Researcher: The target is a DUF1541 domain-containing protein from Micrococcales, possibly just one domain of it. Its sequence is: MGSKVVLSADHMPGMKGAEATVVGAFDTTTYAVDYTPTNGGAPVEDHKWVVQQELVGVGDTPLKKGDRATMSAEHMPGMKGAEATVVEVTAQPVYMVDVDADGMMMKNHKWVVEDEMSPAS

The starting minibinder, 90 residues long, is: SGAETLDELIERILRELREGESVREVWEGLSPEQRAKLRHLAEEAKDDDVGDEHFEWFMYVMKGVSPEERREYFELFRRLIRELKRLLAQ

Here is the predicted structure of the unmutated complex.
């Protein structure tokens, strides 16, 4: 895409209000999840977002709140192979973004959704 | 202790590096359990540098410091990962 946006997502410190560039997008089912990392990291609550394609063995059938699935997602250390518990399910487009967070560039961040972006002025 | 998360361990290690300890000195002072956690973290880095997955997690680990301090700690984190991978490759 190449579109410049301002993020309202707060998936990590420095993200809310950050300028970002959309570098990819597609339609999917998105999940907010709870999981315990496989690497001794602190439990993660309400991680946004994991997509349908990042759940092992579920195919194209959407999960429901409370369902569990193993993740193939690698958004953070210890995520791949962890069991996610679904907290929220939404069929919506996801976007990959390059983010300028606190003067540090994060490339190919997975994932933000449309409600978490507004046009840059 | 056995209640210390990887998040807490990394924050503590980064403060030690900022205070002038080397990665080797820090490593030599860790328990086998702590070393296993660091090994796993370093092995998850696909290159000899910090990728996007480690960056997002790092930002969360260091959420309690100012943005300027986070930039300083990020460079220490990059050094930690790079030097750990070297130590573990022998």
């Amino acid at each position: 895409m190449g579109s410049k946006v301002v993020l309202s997502a707060d998936h990590m410190p420095g993200m809310k209000g950050a300028e970002a560039t959309v570098v990819g997008a597609f339609d999917t089912t998105t999940y907010a999840v709870d999981y315990t990392p496989t690497n001794g990291g602190a439990p993660v609550e309400d991680h946004k977002w994991v997509v349908q394609q990042e759940l092992v063995g579920v195919g194209d059938t959407p999960l429901k709140k409370g369902d569990r699935a193993t993740m193939s997602a690698e958004h953070m250390p210890g995520m791949k192979g962890a069991e996610a518990t679904v907290v929220e399910v939404t069929a919506q487009p996801v976007y990959m973004v390059d983010v300028d967070a606190d003067g540090m560039m994060m490339k190919n961040h997975k994932w933000v959704v449309e409600d978490e972006m507004s046009p840059a002025s | 202790s056995g209640a210390e998360t990887l998040d807490e361990l990394i924050e503590r290690i980064l403060r030690e590096l900022r205070e002038g300890e080397s990665v080797r000195e820090v490593w030599e002072g860790l328990s086998p359990e702590q070393r296993a956690k660091l090994r796993h973290l370093a092995e998850e880095a696909k290159d000899d540098d910090v990728g996007d997955e480690h960056f997002e997690w790092f930002m969360y680990v260091m959420k309690g410091v100012s943005p300027e301090e986070r930039r300083e700690y990020f460079e220490l984190f990059r050094r930690l990962i790079r030097e750990l991978k070297r130590l573990l490759a022998q």

What is the site like?

Modeller: It is mostly loops, with some strand. The target presents methionines and prolines at Met12, Pro13, Met76, Pro77, Met104 and Met106, plus a loop running from Asn39 to Ala42. All structures and binding outcomes here are predictions, with no measured affinities behind them.

Researcher: The first round is Glu44Ser. Binder Glu44 hydrogen-bonds to target Asn39 and the Gly78 backbone, and rests against Pro77. How does the substitution alter the interaction?

Modeller: The predicted interaction is essentially unaltered, so the starting design stays. Ser44 only grazes target Pro77, which suggests the glutamate's hydrogen bonds add little net benefit.

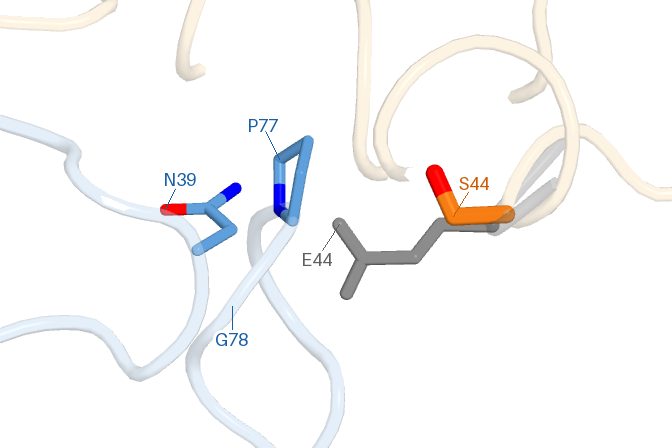
Glu44Ser beside target Asn39, Pro77 and Gly78, with the old side chain gray, the new one orange and target residues blue. Dashes in these pictures mark polar contacts in a single prediction; some don't hold up in repeat predictions, and the text doesn't count them.

Researcher: Binder Trp57 lies against target Met76 and Pro77. I claim Trp57Ala makes a better binder. Do you agree?

Modeller: No, it is predicted to bind far worse, with no reliable placement on the target. A methyl group probably cannot replace the ring covering this nonpolar patch.

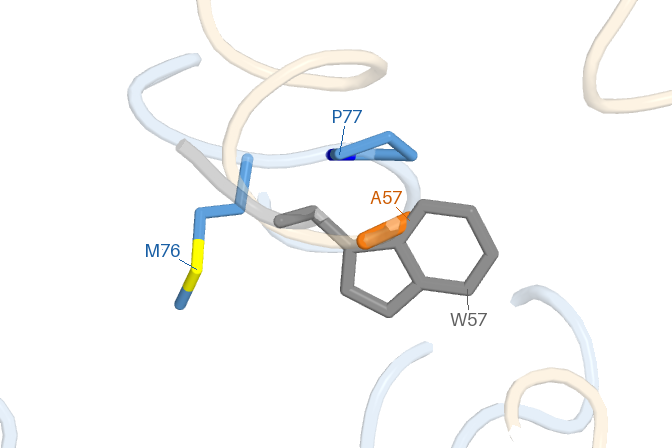
Trp57Ala, laid onto the earlier design's pose, with target Met76 and Pro77.

Researcher: Binder Leu41, in helix 3, also touches target Pro77. With Leu41Gly, does the binder hold on any differently?

Modeller: Its predicted hold is far weaker, and its position becomes uncertain. Glycine removes the hydrophobic side chain and may also destabilize the helix.

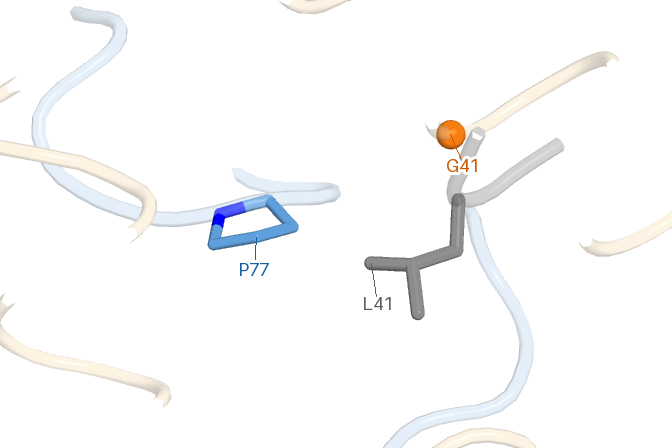
Leu41Gly beside target Pro77.

Researcher: Imagine changing only Thr5Ala, in a binder loop that touches target Ala42. How would affinity compare?

Modeller: Predicted affinity is lower. Ala5 still meets target Ala42, but binder Leu6 loses target Asn39, and binder Met59 loses target Asp102. Threonine may help set the shape of the loop.

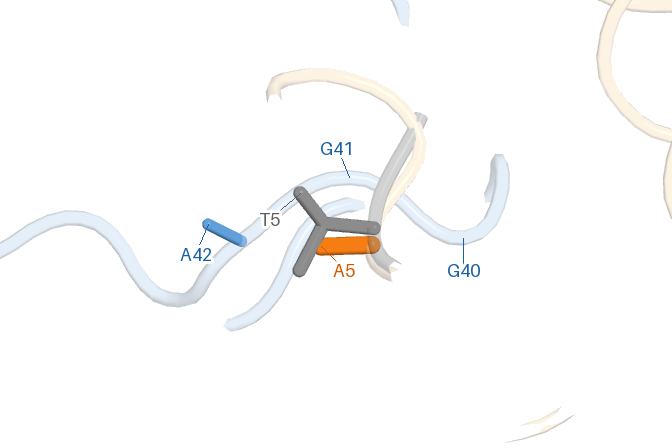
Thr5Ala with target Gly40, Gly41 and Ala42.

Researcher: Binder Phe55, in helix 4, sits against target Met12, Met104 and Met106. What does Phe55His do to the interaction?

Modeller: It leaves the modelled interaction about the same and is not kept. His55 retains target Met104 and Met106 but loses Met12. Gains elsewhere may compensate, including a hydrogen bond from binder Tyr60 to the target's His11 backbone.

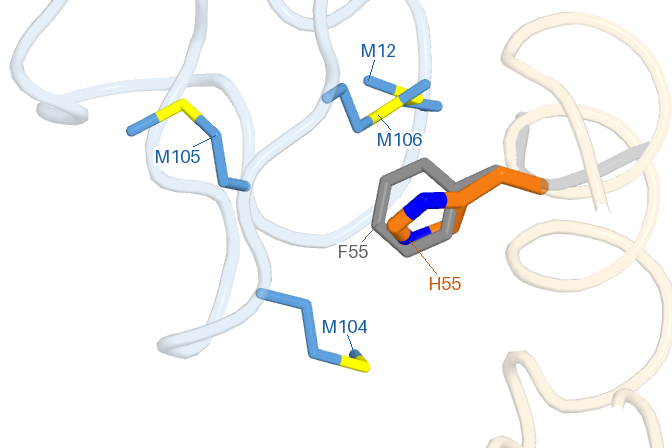
Phe55His with target Met12, Met104, Met105 and Met106.

Researcher: Next is Glu44Gly/Asp52Met/Phe55Ile/Glu56Gly. Besides the contacts at 44 and 55, binder Asp52 touches target Met106 and bonds to the Lys107 backbone, while binder Glu56 touches target Met12 and Met76. Would you agree this binds better?

Modeller: I disagree: predicted binding is far worse, and no dependable arrangement emerges. Putting glycines into helices could be costly, but no single substitution can be blamed.

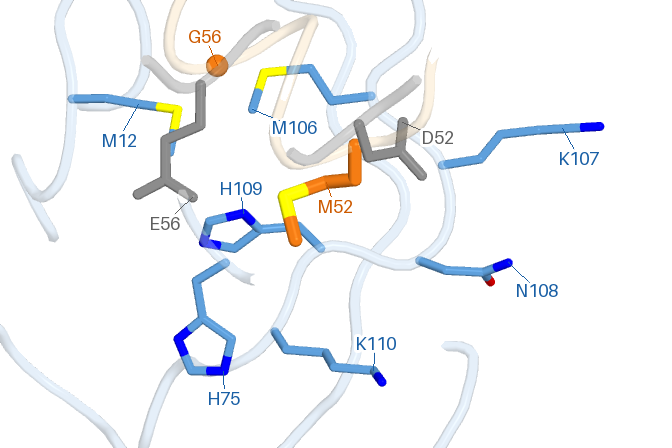
Asp52Met and Glu56Gly near target Met12, His75 and Met106 through Lys110.

Researcher: Back to binder Trp57, against target Met76 and Pro77. Does Trp57Tyr change the hold?

Modeller: Yes, it is predicted to hold on better, and becomes the best design so far. Tyr57 keeps target Pro77 but leaves Met76. Binder Asp52 trades its bond to target Lys107 for one to Asn108, and binder Phe55 reaches target Met105. The smaller ring may let helix 4 settle differently.

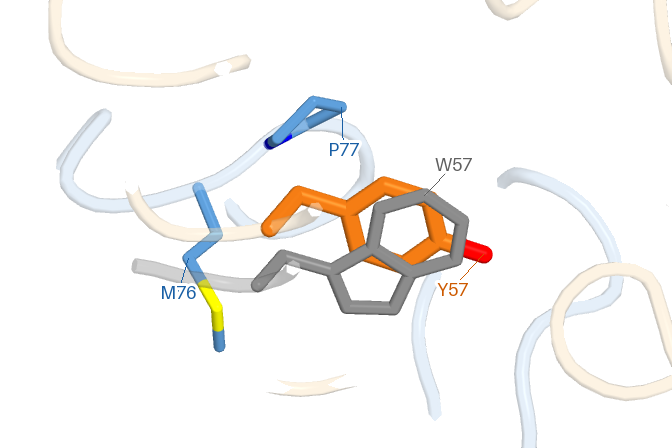
Trp57Tyr with target Met76 and Pro77.

Researcher: Suppose that tyrosine, resting on target Pro77, loses its hydroxyl through Tyr57Phe. How does affinity compare?

Modeller: Computed affinity is far lower. Phe57 touches both target Met76 and Pro77, so contacts do not explain the drop. Tyrosine and tryptophan each carry a polar group on the ring, which may matter here.

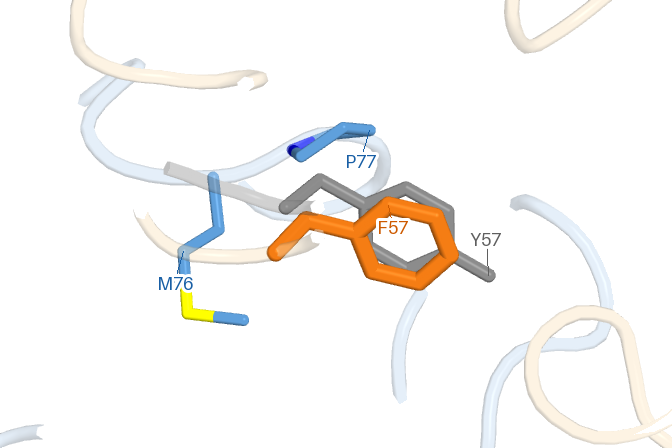
Tyr57Phe with target Met76 and Pro77.

Researcher: Binder Phe55 now contacts target Met104, Met105 and Met106. How does Phe55Arg affect the interaction?

Modeller: The predicted interaction is enhanced, so Arg55 joins Tyr57 in the best design so far. Of those methionines, it keeps only Met106, and other contacts are lost too, leaving the gain unexplained. As with histidine, the position seems to accept a polar group if the side chain can still lie along methionine.

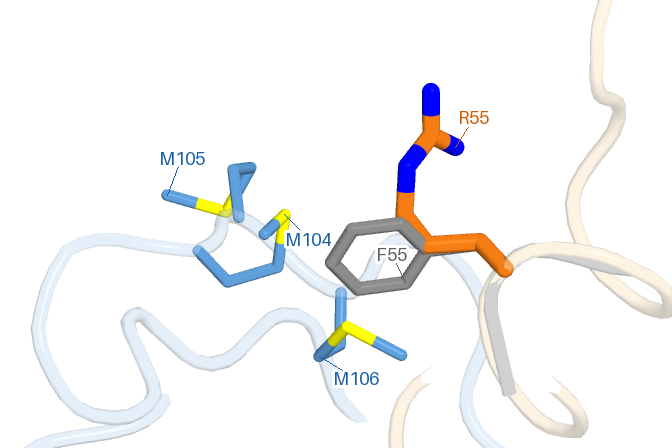
Phe55Arg with target Met104, Met105 and Met106.

Researcher: Binder Glu56 now touches target Met106 and hydrogen-bonds to His109. My claim is that Glu56Met binds better. Agreed?

Modeller: No, it is expected to bind worse. Met56 touches target Met12, Met76 and His109 but loses the hydrogen bond, and binder Asp52 loses its bond to target Asn108. Nonpolar contact apparently fails to make up for them.

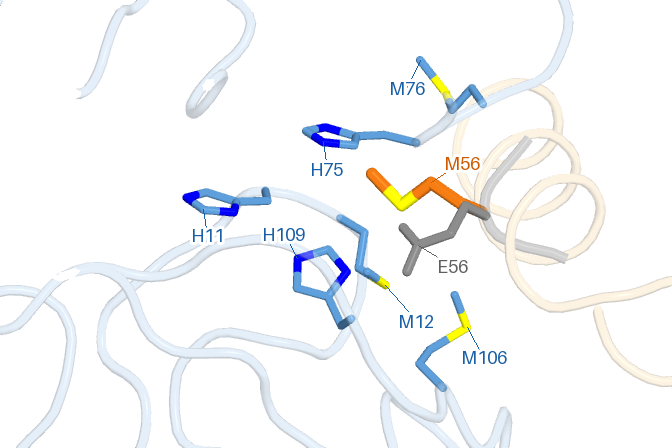
Glu56Met among target His11, Met12, His75, Met76, Met106 and His109.

Researcher: Consider Glu44Leu/Glu56Pro/Tyr60Arg/Lys63Phe. Both binder glutamates hydrogen-bond to the target as described; binder Tyr60 touches target Met76, and binder Lys63 touches target Pro13. Is the hold any different?

Modeller: The modelled hold is far weaker, with no trustworthy binding position. Proline could disrupt the middle of helix 4, though its effect is not isolated.

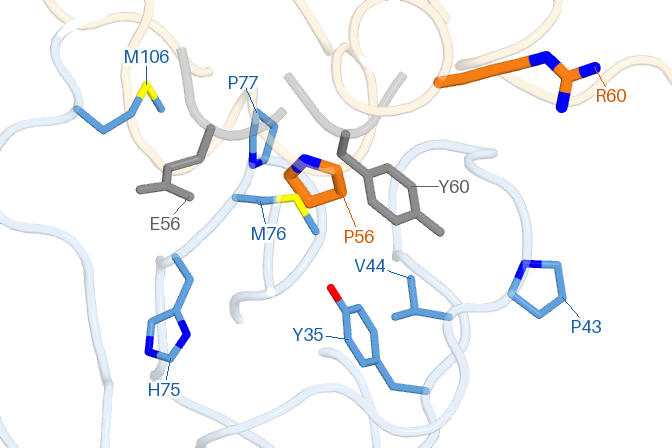
Glu56Pro and Tyr60Arg, laid onto the earlier design's pose, near target Pro43, Val44, His75, Met76, Pro77 and Met106.

Researcher: Binder Asp7 touches target Gly41 and hydrogen-bonds to the Ala42 backbone. What affinity would Asp7Glu alone give?

Modeller: A lower one, by prediction. Glu7 keeps those contacts, but binder Glu44 loses its bond to target Asn39. That loss was tolerated with Ser44, so it is a weak explanation; the longer side chain may simply fit less well.

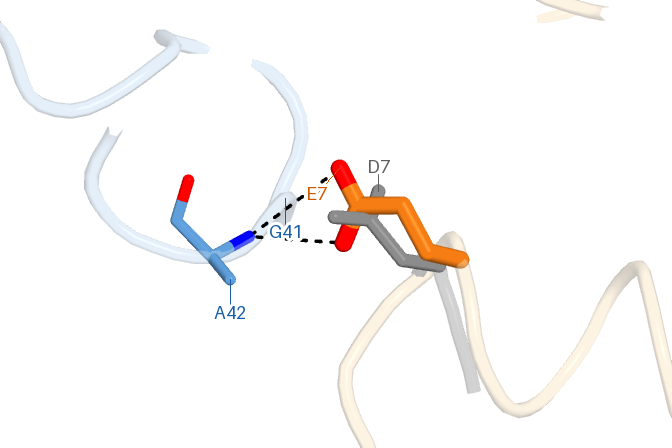
Asp7Glu with target Gly41 and Ala42.

Researcher: Now Leu6Ala/Tyr57Phe/Phe58Met/Tyr60Phe. Binder Leu6 touches target Asn39 and makes a backbone hydrogen bond with Gly40. Binder Tyr57 now meets target Met76 and Pro77, Phe58 brushes target Met104, and Tyr60 meets target Met76. What happens to the interaction?

Modeller: It is greatly diminished in the prediction, and the binder has no clear placement. Tyr57Phe was already very costly alone and may be enough to account for this.

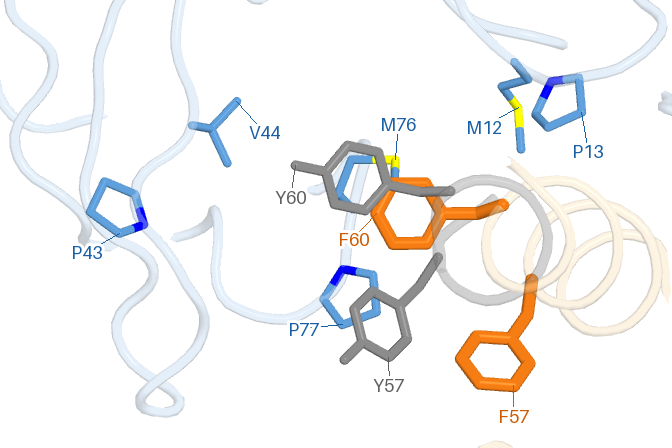
Tyr60Phe and Tyr57Phe near target Met12, Pro13, Pro43, Val44, Met76 and Pro77.

Researcher: Take His40Arg/Asp52Pro/Glu56Arg/Glu72Arg. Binder His40 touches target Asn39, Asp52 bonds to target Asn108, Glu56 engages target Met106 and His109, and Glu72 has no steady target contact. I say this binds better. Do you agree?

Modeller: I agree, it is predicted to bind better, and all four substitutions enter the best design so far. Arg56 lies against target Met12, His75, Met76 and His109 and hydrogen-bonds to the backbones of Lys48 and Lys110. Arg40 keeps target Asn39 and bonds to Thr38. Pro52 only skims target Met106 and Lys107, and Arg72 makes no lasting contact. Arginine's long stem and hydrogen-bonding tip plausibly suit these mixed surfaces, but credit belongs to the set.

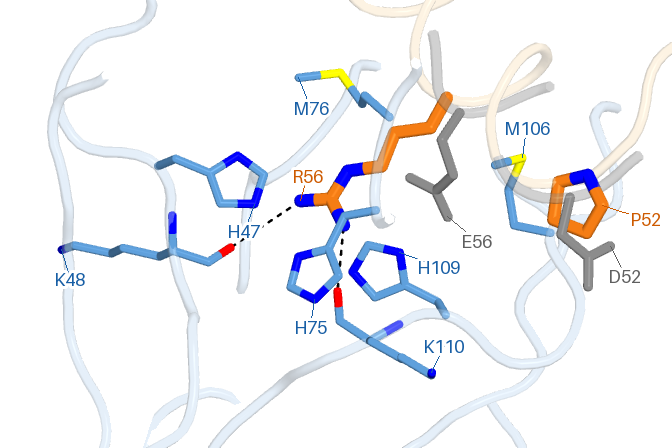
Glu56Arg and Asp52Pro with target His47, Lys48, His75, Met76, Met106, His109 and Lys110.

Researcher: What about His54Met/Arg55Phe/Arg56Tyr/Tyr57Val? Binder His54 and Tyr57 touch target Pro77, Arg55 now touches target Met104 and Met106, and Arg56 has the contacts you just described. Does the hold change?

Modeller: Yes, it is predicted to lose much of its hold, and the complex is uncertain. Removing the ring at 57 and the backbone bonds from 56 could both contribute.

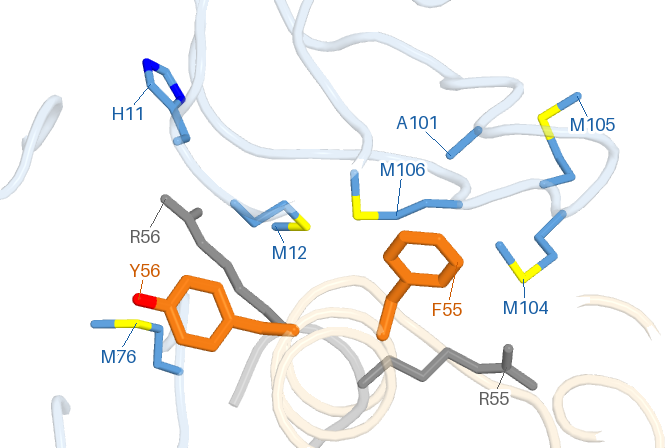
Arg56Tyr and Arg55Phe near target His11, Met12, Met76, Ala101 and Met104 through Met106.

Researcher: Imagine Leu6Glu/Glu53Tyr/Arg56Gln/Phe58Leu. Binder Leu6 lies along target Asn39 and Gly40, Glu53 against target His75 and Met76, and Phe58 against target Met104, while Arg56 reaches the target backbone. How would affinity compare?

Modeller: Expected affinity is far lower, with no convincing docked structure. Glutamine may be too short to replace Arg56, but the other substitutions could matter as much.

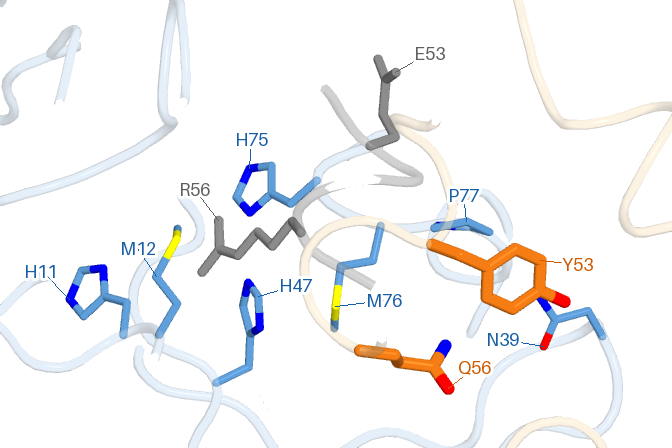
Arg56Gln and Glu53Tyr, laid onto the earlier design's pose, near target His11, Met12, Asn39, His47, His75, Met76 and Pro77.

Researcher: Which design is best overall?

Modeller: The one carrying His40Arg/Asp52Pro/Phe55Arg/Glu56Arg/Trp57Tyr/Glu72Arg. It is predicted to bind far better than the start, with a confidently modelled interface. Its sequence is: SGAETLDELIERILRELREGESVREVWEGLSPEQRAKLRRLAEEAKDDDVGPEHRRYFMYVMKGVSPEERRRYFELFRRLIRELKRLLAQ

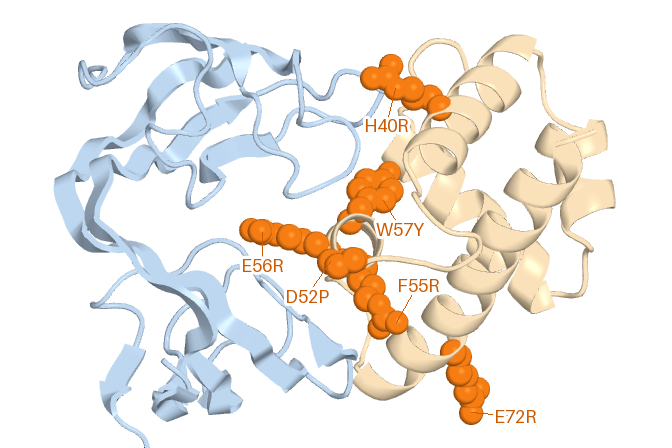
The final complex, with the target pale blue, the binder pale orange and side chains that differ from the start as orange spheres.

Researcher: So what does this target want from a binder?

Modeller: The predictions favor covering target Pro77 with binder Leu41 and a polar aromatic at 57, preferably tyrosine. They favor arginine at 55, along target Met104 and Met106. Arginines at 40 and 56 reach hydrogen-bonding partners, though their support comes only from a combined change. Binder Thr5 and Asp7 are best kept beside the target loop around Ala42, while position 44 tolerates serine.

Avoid glycine at 41, alanine or phenylalanine at 57, and methionine at 56. Although the site is rich in methionine, the predictions often favor side chains that combine nonpolar surface with a polar group over purely hydrophobic ones.